The problem at this site is mixed chemistry. A nonpolar patch that wants greasy side chains sits among charged residues, beside a strand whose backbone can pair with a strand from a partner. A binder has to bury the first, live with the second and line up with the third.

The target is an Asp23/Gls24 family envelope stress response protein from Shuttleworthia, and the binder is a 75-residue miniprotein. Everything here, structures and binding outcomes alike, comes from computation, not from the bench. Whether any of these designs really binds is unknown.

Target sequence: MAENHFAINEGVNVANDVFSIIAGLAACEVDGVSSLGGNLDAGSISKTTSSKLSRSVRLVRADDNTLRVAIIINLEFGYEIPKVCAQVQDRIKTTVENMTGLKVSEVNVRVEGVRLS

Starting binder: PSELRARLYKRDGEVYAKSKGGIEIPAKYLLMYARQKGLKADENPEEVFDFFVDNGYLEPTEENRKIFVEFALAN

A model of the two together, with the target as the first chain:
Amino acid sequence: MAENHFAINEGVNVANDVFSIIAGLAACEVDGVSSLGGNLDAGSISKTTSSKLSRSVRLVRADDNTLRVAIIINLEFGYEIPKVCAQVQDRIKTTVENMTGLKVSEVNVRVEGVRLS
Amino acid sequence: PSELRARLYKRDGEVYAKSKGGIEIPAKYLLMYARQKGLKADENPEEVFDFFVDNGYLEPTEENRKIFVEFALAN
Repeated sequence: MAENHFAINEGVNVANDVFSIIAGLAACEVDGVSSLGGNLDAGSISKTTSSKLSRSVRLVRADDNTLRVAIIINLEFGYEIPKVCAQVQDRIKTTVENMTGLKVSEVNVRVEGVRLS
Repeated sequence: PSELRARLYKRDGEVYAKSKGGIEIPAKYLLMYARQKGLKADENPEEVFDFFVDNGYLEPTEENRKIFVEFALAN
């Protein structure tokens, strides 16, 4: 058995897919985010496969009451990158904490690219 | 404030900027940002490095300076 905190229970795995969709949509609500990694835009997030979504959004249980989130995003040109990334971190933390009741200990944001006009 | 205070490092022939707060950006987008501000990193790399330090993008370390200057002159 793997050490994945969410892998003990099939219900937990289903919840991970839903939580990943919500986290991805939350990121795309931030002004300056053009898409998730792999150019997965907001309109496609709820329709894509779990395999494709997991390449850009992952939630991992760190311990009993905390989650770690990792996300890959593309940005629009002309925005202040550190500001957009911090806004993504905050929006995801707030949204996921409200949805799960768990604390989000970190949100790791990786910029894949910047879309030129 | 949204300060990145990133450390530069090389991986697979590319340079990345990574903050302690969990943000990672390919360093080429710092060069693109500098060009948008009218700065020429390939001509004045030390001055552009100081700009990024002053604006909270990079930590003011000798390692960052060396990596940034080398990267800016190569690109």

On the target, the helix residues I81, P82, C85 and A86 make the nonpolar patch, with K83 and Q89 among them. The strand residues V109, R110 and V111 lie alongside, and E80 sits in a nearby loop. In the starting model, binder residues G22 and E24 pair backbone to backbone with that strand, while I23, I25 and P26 turn side chains toward the target. Each step below tests a change on the incumbent, the best design so far.

Q: Step 1 is E to R at position 24. Binder E24 sits mid-strand, its backbone hydrogen-bonded to target V109 and V111. Is the E24R variant worth synthesizing if my goal is tighter binding?

A: Probably not; it is predicted to bind worse, so the incumbent stays. The backbone pairing survives, but R24 now lies against target R110, and two positive charges side by side likely repel.

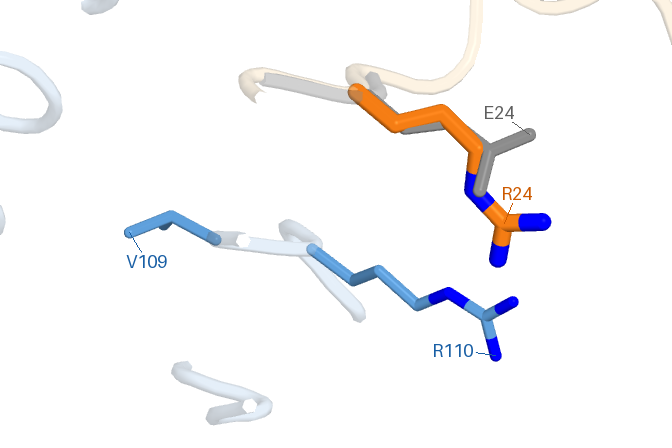
Binder position 24 beside target V109 and R110, with the old E24 in gray, the new R24 in orange and the target's residues in blue. In every panel, a dashed line is a polar contact in that particular model; the text goes by what most predictions agree on, which may be fewer bonds.

Q: Step 2 makes two changes, S to K at position 2 and I to G at position 23. S2, in a loop, touches target P82 and K83; I23, on the strand, fills in against C85 and Q89. Is this variant predicted to be the better binder here?

A: No, it is predicted to be far worse, and the incumbent stays. Neither new residue can be placed reliably in the model. Glycine has no side chain to cover the nonpolar patch, which may be part of the cause, but this step cannot divide the blame.

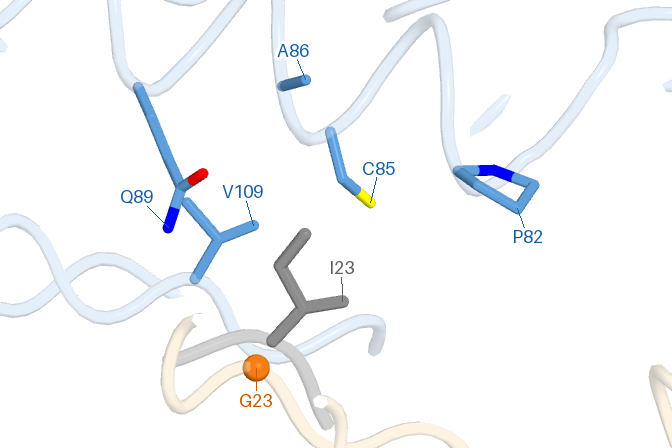
I23G, laid onto the earlier design's pose, near target P82, C85, A86, Q89 and V109.

Q: Step 3 pairs E to Y at position 24 with I to L at position 25. E24 contributes its backbone bonds to target V109 and V111, and I25 nestles against I81 and V111. When you have a moment, I would like to know how this variant compares with the incumbent in predicted affinity.

A: It is expected to fall short, so neither change is kept. Y24 keeps the backbone bonds and adds contact with target R110, and L25 touches what I25 touched. However, neighboring P26 loses its contact with V111, which may be the cost. The two changes cannot be separated.

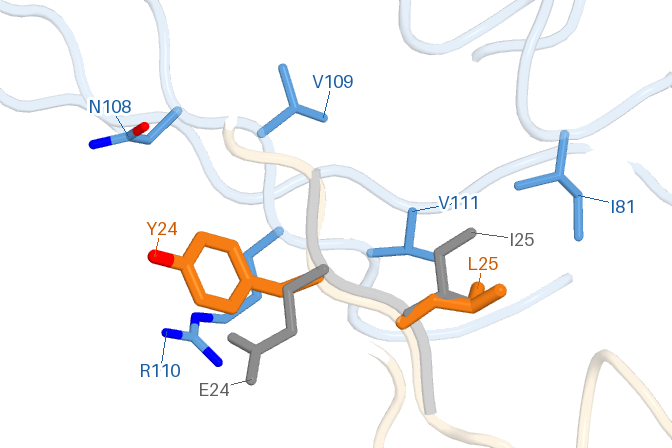
E24Y and I25L on the binder strand, facing target I81, N108, V109, R110 and V111.

Q: Step 4 is F to E at position 51, on the binder's second helix, where F51 has no lasting contact with the target. Is the F51E variant worth synthesizing if my goal is tighter binding?

A: Yes, likely worth it: the model ranks it better, and it becomes the new incumbent. E51 does not touch the target either, so the contacts do not explain the gain.

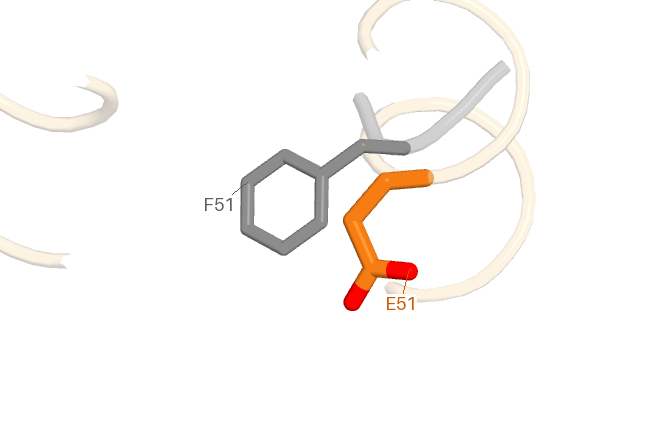
F51E on the binder's second helix, with no target residue close enough to be drawn.

Q: Step 5 is Y to H at position 29. Y29, on the first helix, lies against target G113 and V114. Is the Y29H variant predicted to be the better binder here?

A: No, it is predicted to be worse, and Y29 stays. H29 reaches the same two residues, but its ring is smaller and more polar, probably a poorer match for a nonpolar surface.

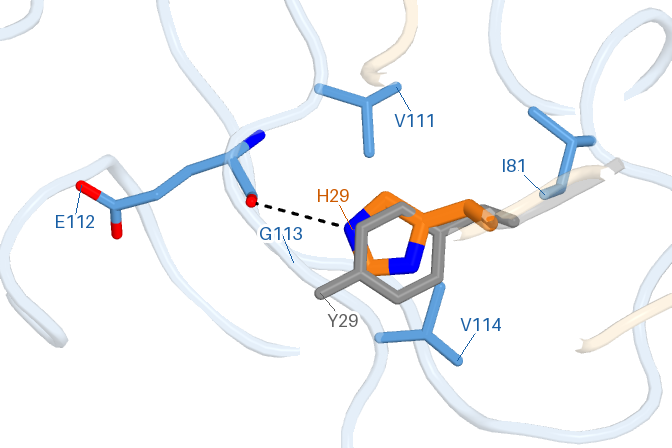
Y29H on the binder's first helix, near target I81, V111, E112, G113 and V114.

Q: Step 6 is S to F at position 2. In the incumbent, S2 makes only marginal contact with target P82. When you have a moment, I would like to know how the S2F variant compares in predicted affinity.

A: It is predicted to outperform the incumbent and takes its place. F2 covers target P82 and A86, and I23 now reaches A86 too. I25 swaps V111 for P82. A large aromatic ring likely buries more of this nonpolar patch than a small polar serine can.

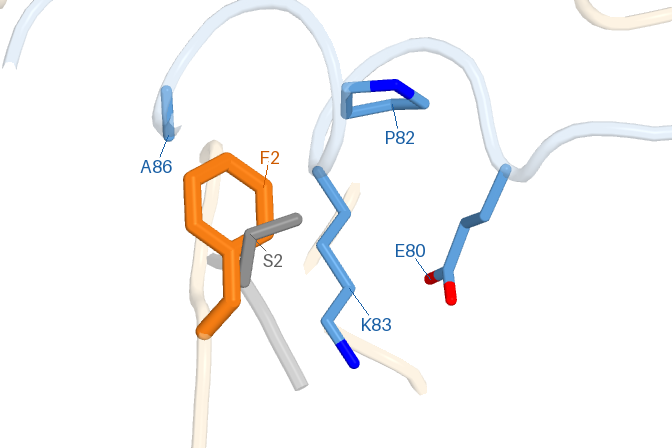
S2F in the binder's first loop, near target E80, P82, K83 and A86.

Q: Step 7 tries Y to H at position 29 again, now with F2 and E51 in place. Y29 still rests on target G113 and V114. Is the Y29H variant worth synthesizing if my goal is tighter binding?

A: No, it probably binds far worse, by this prediction, and the incumbent stays. H29 again keeps both contacts, and I25 even regains V111. The smaller, more polar ring remains the likeliest reason.

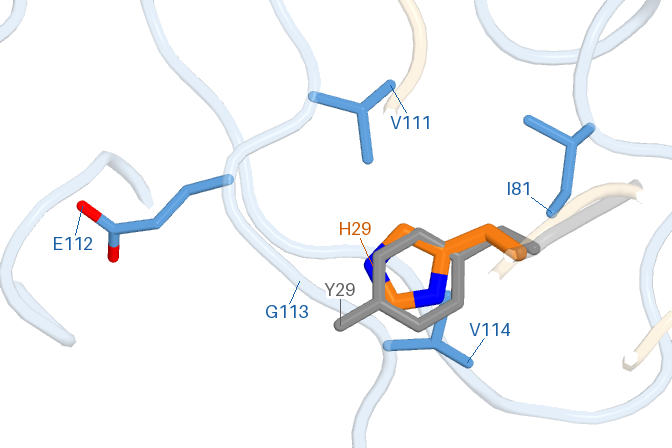
Y29H in the F2 and E51 background, near target I81, V111, E112, G113 and V114.

Q: Step 8 is K to E at position 20, in a loop where K20 has no lasting contact with the target. Is the K20E variant predicted to be the better binder here?

A: No, it is predicted to be comparable, and the incumbent stays. E20 makes no lasting contact either, which fits a charge reversal that matters little.

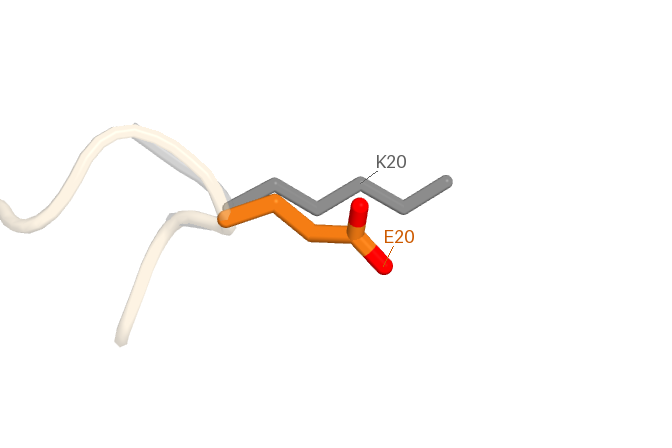
K20E in a binder loop, with no target residue close enough to be drawn.

Q: Step 9 is P to Y at position 26. P26, on the binder's strand, sits against target V111. When you have a moment, I would like to know how the P26Y variant compares with the incumbent in predicted affinity.

A: It is expected to fall far short, and P26 stays. The model cannot settle where Y26 goes. Tyrosine is much bulkier than proline, and probably does not fit the space beside V111.

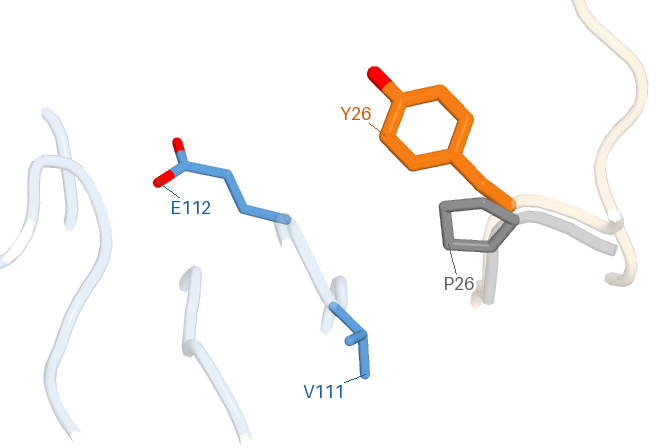
P26Y on the binder strand, near target V111 and E112.

Q: Step 10 is Y to H at position 57. Y57, in a loop, hydrogen-bonds to target E80 and lies against both E80 and P82. Is the Y57H variant worth synthesizing if my goal is tighter binding?

A: No, it is predicted to bind far worse, and Y57 stays. H57 still touches P82 but loses E80. Binder Y33 picks up a hydrogen bond to E80, which evidently does not make up the predicted loss.

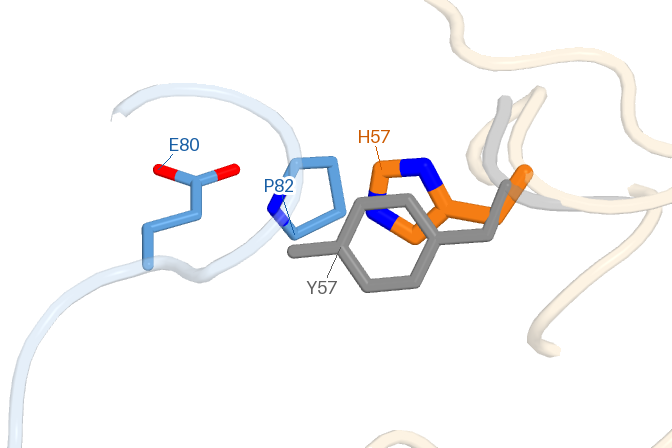
Y57H in a binder loop, near target E80 and P82.

Q: Step 11 joins I to V at position 25 with Q to S at position 36. I25 covers target I81, P82 and C85; Q36, on the first helix, touches F77. Is this variant predicted to be the better binder here?

A: No, it is predicted to be worse, and neither change is kept. V25 meets I81 and V111 but gives up P82 and C85, while S36 still touches F77. Valine is smaller than isoleucine and may cover less, though the serine could share the blame.

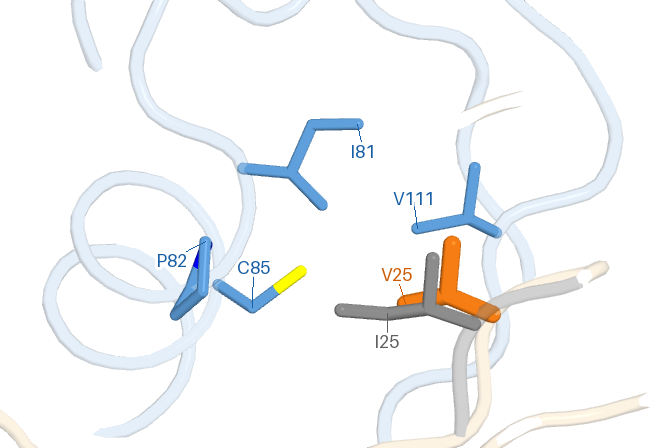
I25V on the binder strand, near target I81, P82, C85 and V111.

Q: Step 12 is Y to F at position 57, which removes only the hydroxyl from the residue that bonds to target E80 and covers P82. When you have a moment, I would like to know how the Y57F variant compares with the incumbent in predicted affinity.

A: It is expected to fall far short, so Y57 stays. F57 keeps P82, but both the hydrogen bond and the packing against E80 are gone. The ring alone seems not to be enough; the hydroxyl likely matters.

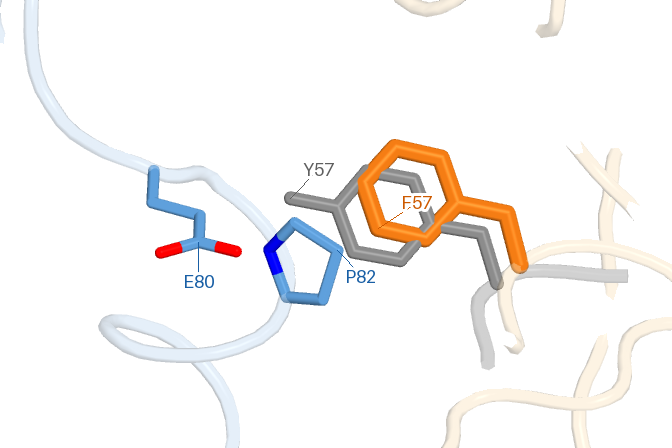
Y57F in a binder loop, near target E80 and P82.

Q: Step 13 is L to Y at position 4, in the first loop, where L4 leans on target P82. Is the L4Y variant worth synthesizing if my goal is tighter binding?

A: Probably not; predicted binding looks unchanged, and the incumbent stays. Y4 holds on to P82, and F2 adds contact with K83. Either side chain can apparently cover the proline.

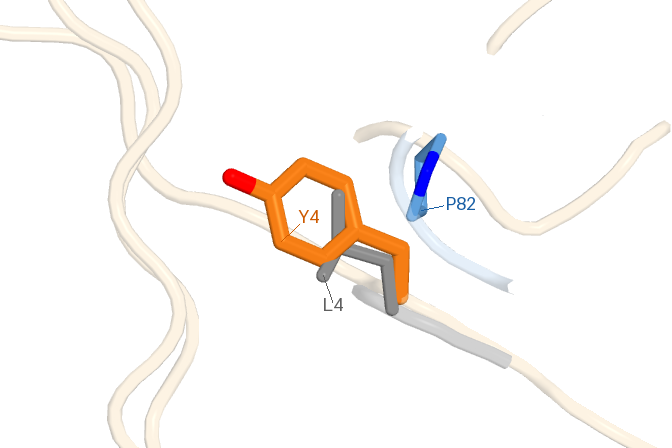
L4Y in the binder's first loop, near target P82.

Q: Step 14 combines L to M at position 4 with N to R at position 55. L4 covers target P82; N55, on the second helix, has no lasting target contact. Is this variant predicted to be the better binder here?

A: Yes, it is predicted to be better, and both changes carry forward in the new incumbent. M4 keeps P82, and R55 touches nothing on the target. Around them, F2 gains K83, L30 gains P82 and Y33 gains Y79. Those extra contacts may help, but neither change can claim the credit alone.

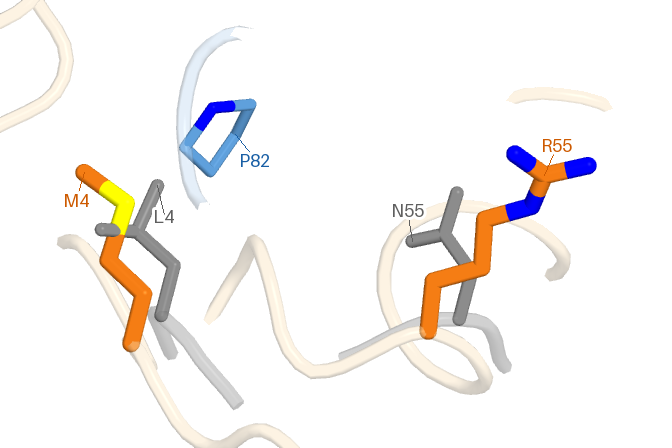
L4M and N55R in the binder, with target P82 drawn.

Q: Step 15 is L to E at position 30, on the first helix, where L30 now rests on target P82. When you have a moment, I would like to know how the L30E variant compares with the incumbent in predicted affinity.

A: It is expected to fall short, and L30 stays. E30 makes only slight contact with P82. A charged side chain is likely a poor partner for a nonpolar proline.

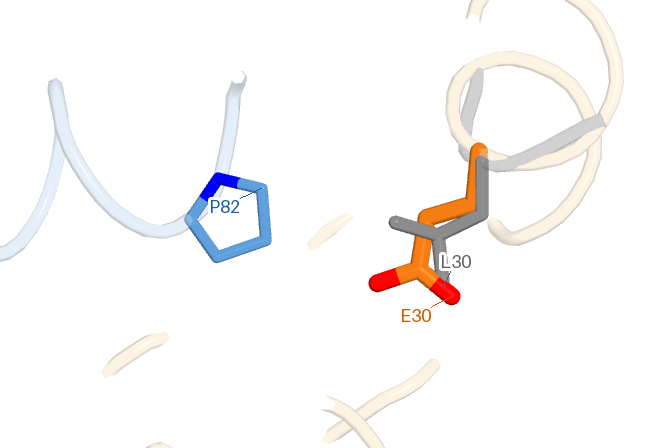
L30E on the binder's first helix, near target P82.

Q: Step 16 returns to E to R at position 24, in the current background. E24 keeps its backbone bonds to target V109 and V111 and now also lies along R110. Is the E24R variant worth synthesizing if my goal is tighter binding?

A: Probably not; this time predicted binding looks unchanged, and the incumbent stays. R24 keeps the backbone bonds and the contact with R110, despite the matching charges. Any repulsion seems tolerable here, and the contacts do not show why the verdict differs from step 1.

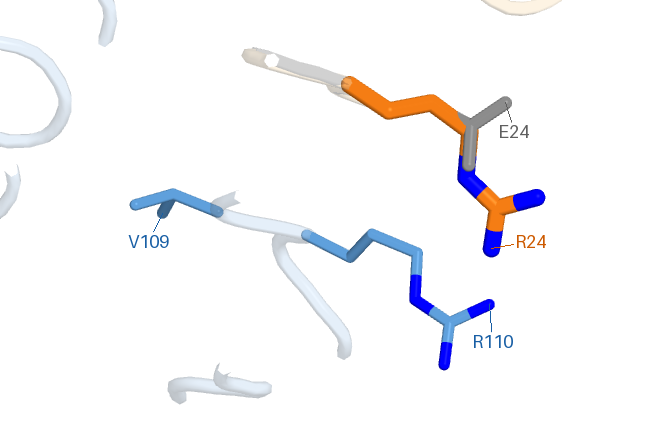
E24R in the later background, near target V109 and R110.

Q: Step 17 pairs F to E at position 2 with M to L at position 4. F2 covers target P82, K83 and A86; M4 covers P82. Is this variant predicted to be the better binder here?

A: No, it is predicted to be far worse, and the incumbent stays. E2 has no lasting target contact, L4 keeps P82, and L30 and Y33 lose P82 and Y79. Trading an aromatic ring for a charge probably uncovers the patch, although the two changes are not tested apart.

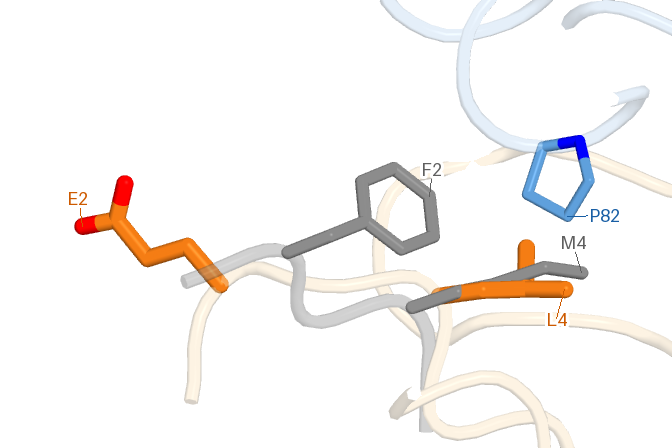
F2E and M4L, with the old binder laid onto the new pose, near target P82.

Q: Step 18 is I to N at position 23, on the strand, where I23 covers target C85, A86 and Q89. When you have a moment, I would like to know how the I23N variant compares with the incumbent in predicted affinity.

A: It is expected to fall far short, and I23 stays. The model finds no dependable position for N23. A polar side chain is likely a poor replacement in this nonpolar spot.

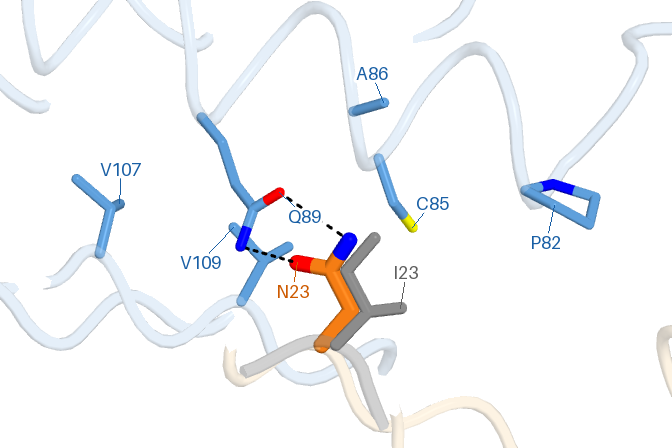
I23N on the binder strand, near target P82, C85, A86, Q89, V107 and V109.

The overall best is therefore the incumbent from step 14, carrying F2, M4, E51 and R55. It is predicted to bind far better than the starting design, and its modelled interface is confident.

Best design: PFEMRARLYKRDGEVYAKSKGGIEIPAKYLLMYARQKGLKADENPEEVFDEFVDRGYLEPTEENRKIFVEFALAN

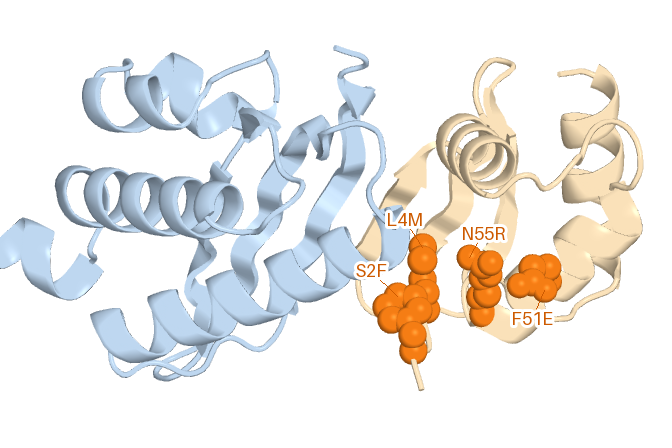
The whole complex, target in pale blue and binder in pale orange, with the side chains that differ from the start as orange spheres.

What does this target want from a binder? The predictions favor nonpolar cover over the helix patch: a large aromatic at position 2, isoleucine at 23 and leucine at 30. Polar or charged replacements there are predicted to cost binding, though F2E is tested only alongside M4L. Position 4 is more forgiving, since leucine and tyrosine score alike and methionine's share of the step 14 gain is unresolved.

Position 57 needs a full tyrosine, ring and hydroxyl together, to meet target E80 and P82. Position 29 also favors tyrosine over histidine, and 26 favors compact proline over tyrosine. Isoleucine at 25 looks best kept, but its leucine and valine replacements are tested only with other changes.

At position 24 the backbone pairing persists with every side chain tried; arginine brings no predicted gain, and tyrosine is tested only with I25L. Away from the contacts, 20 tolerates a charge reversal, while glutamate at 51 is favored for reasons the contacts do not show. Above all, avoid putting polar groups against the nonpolar patch, or losing the hydrogen bond to E80.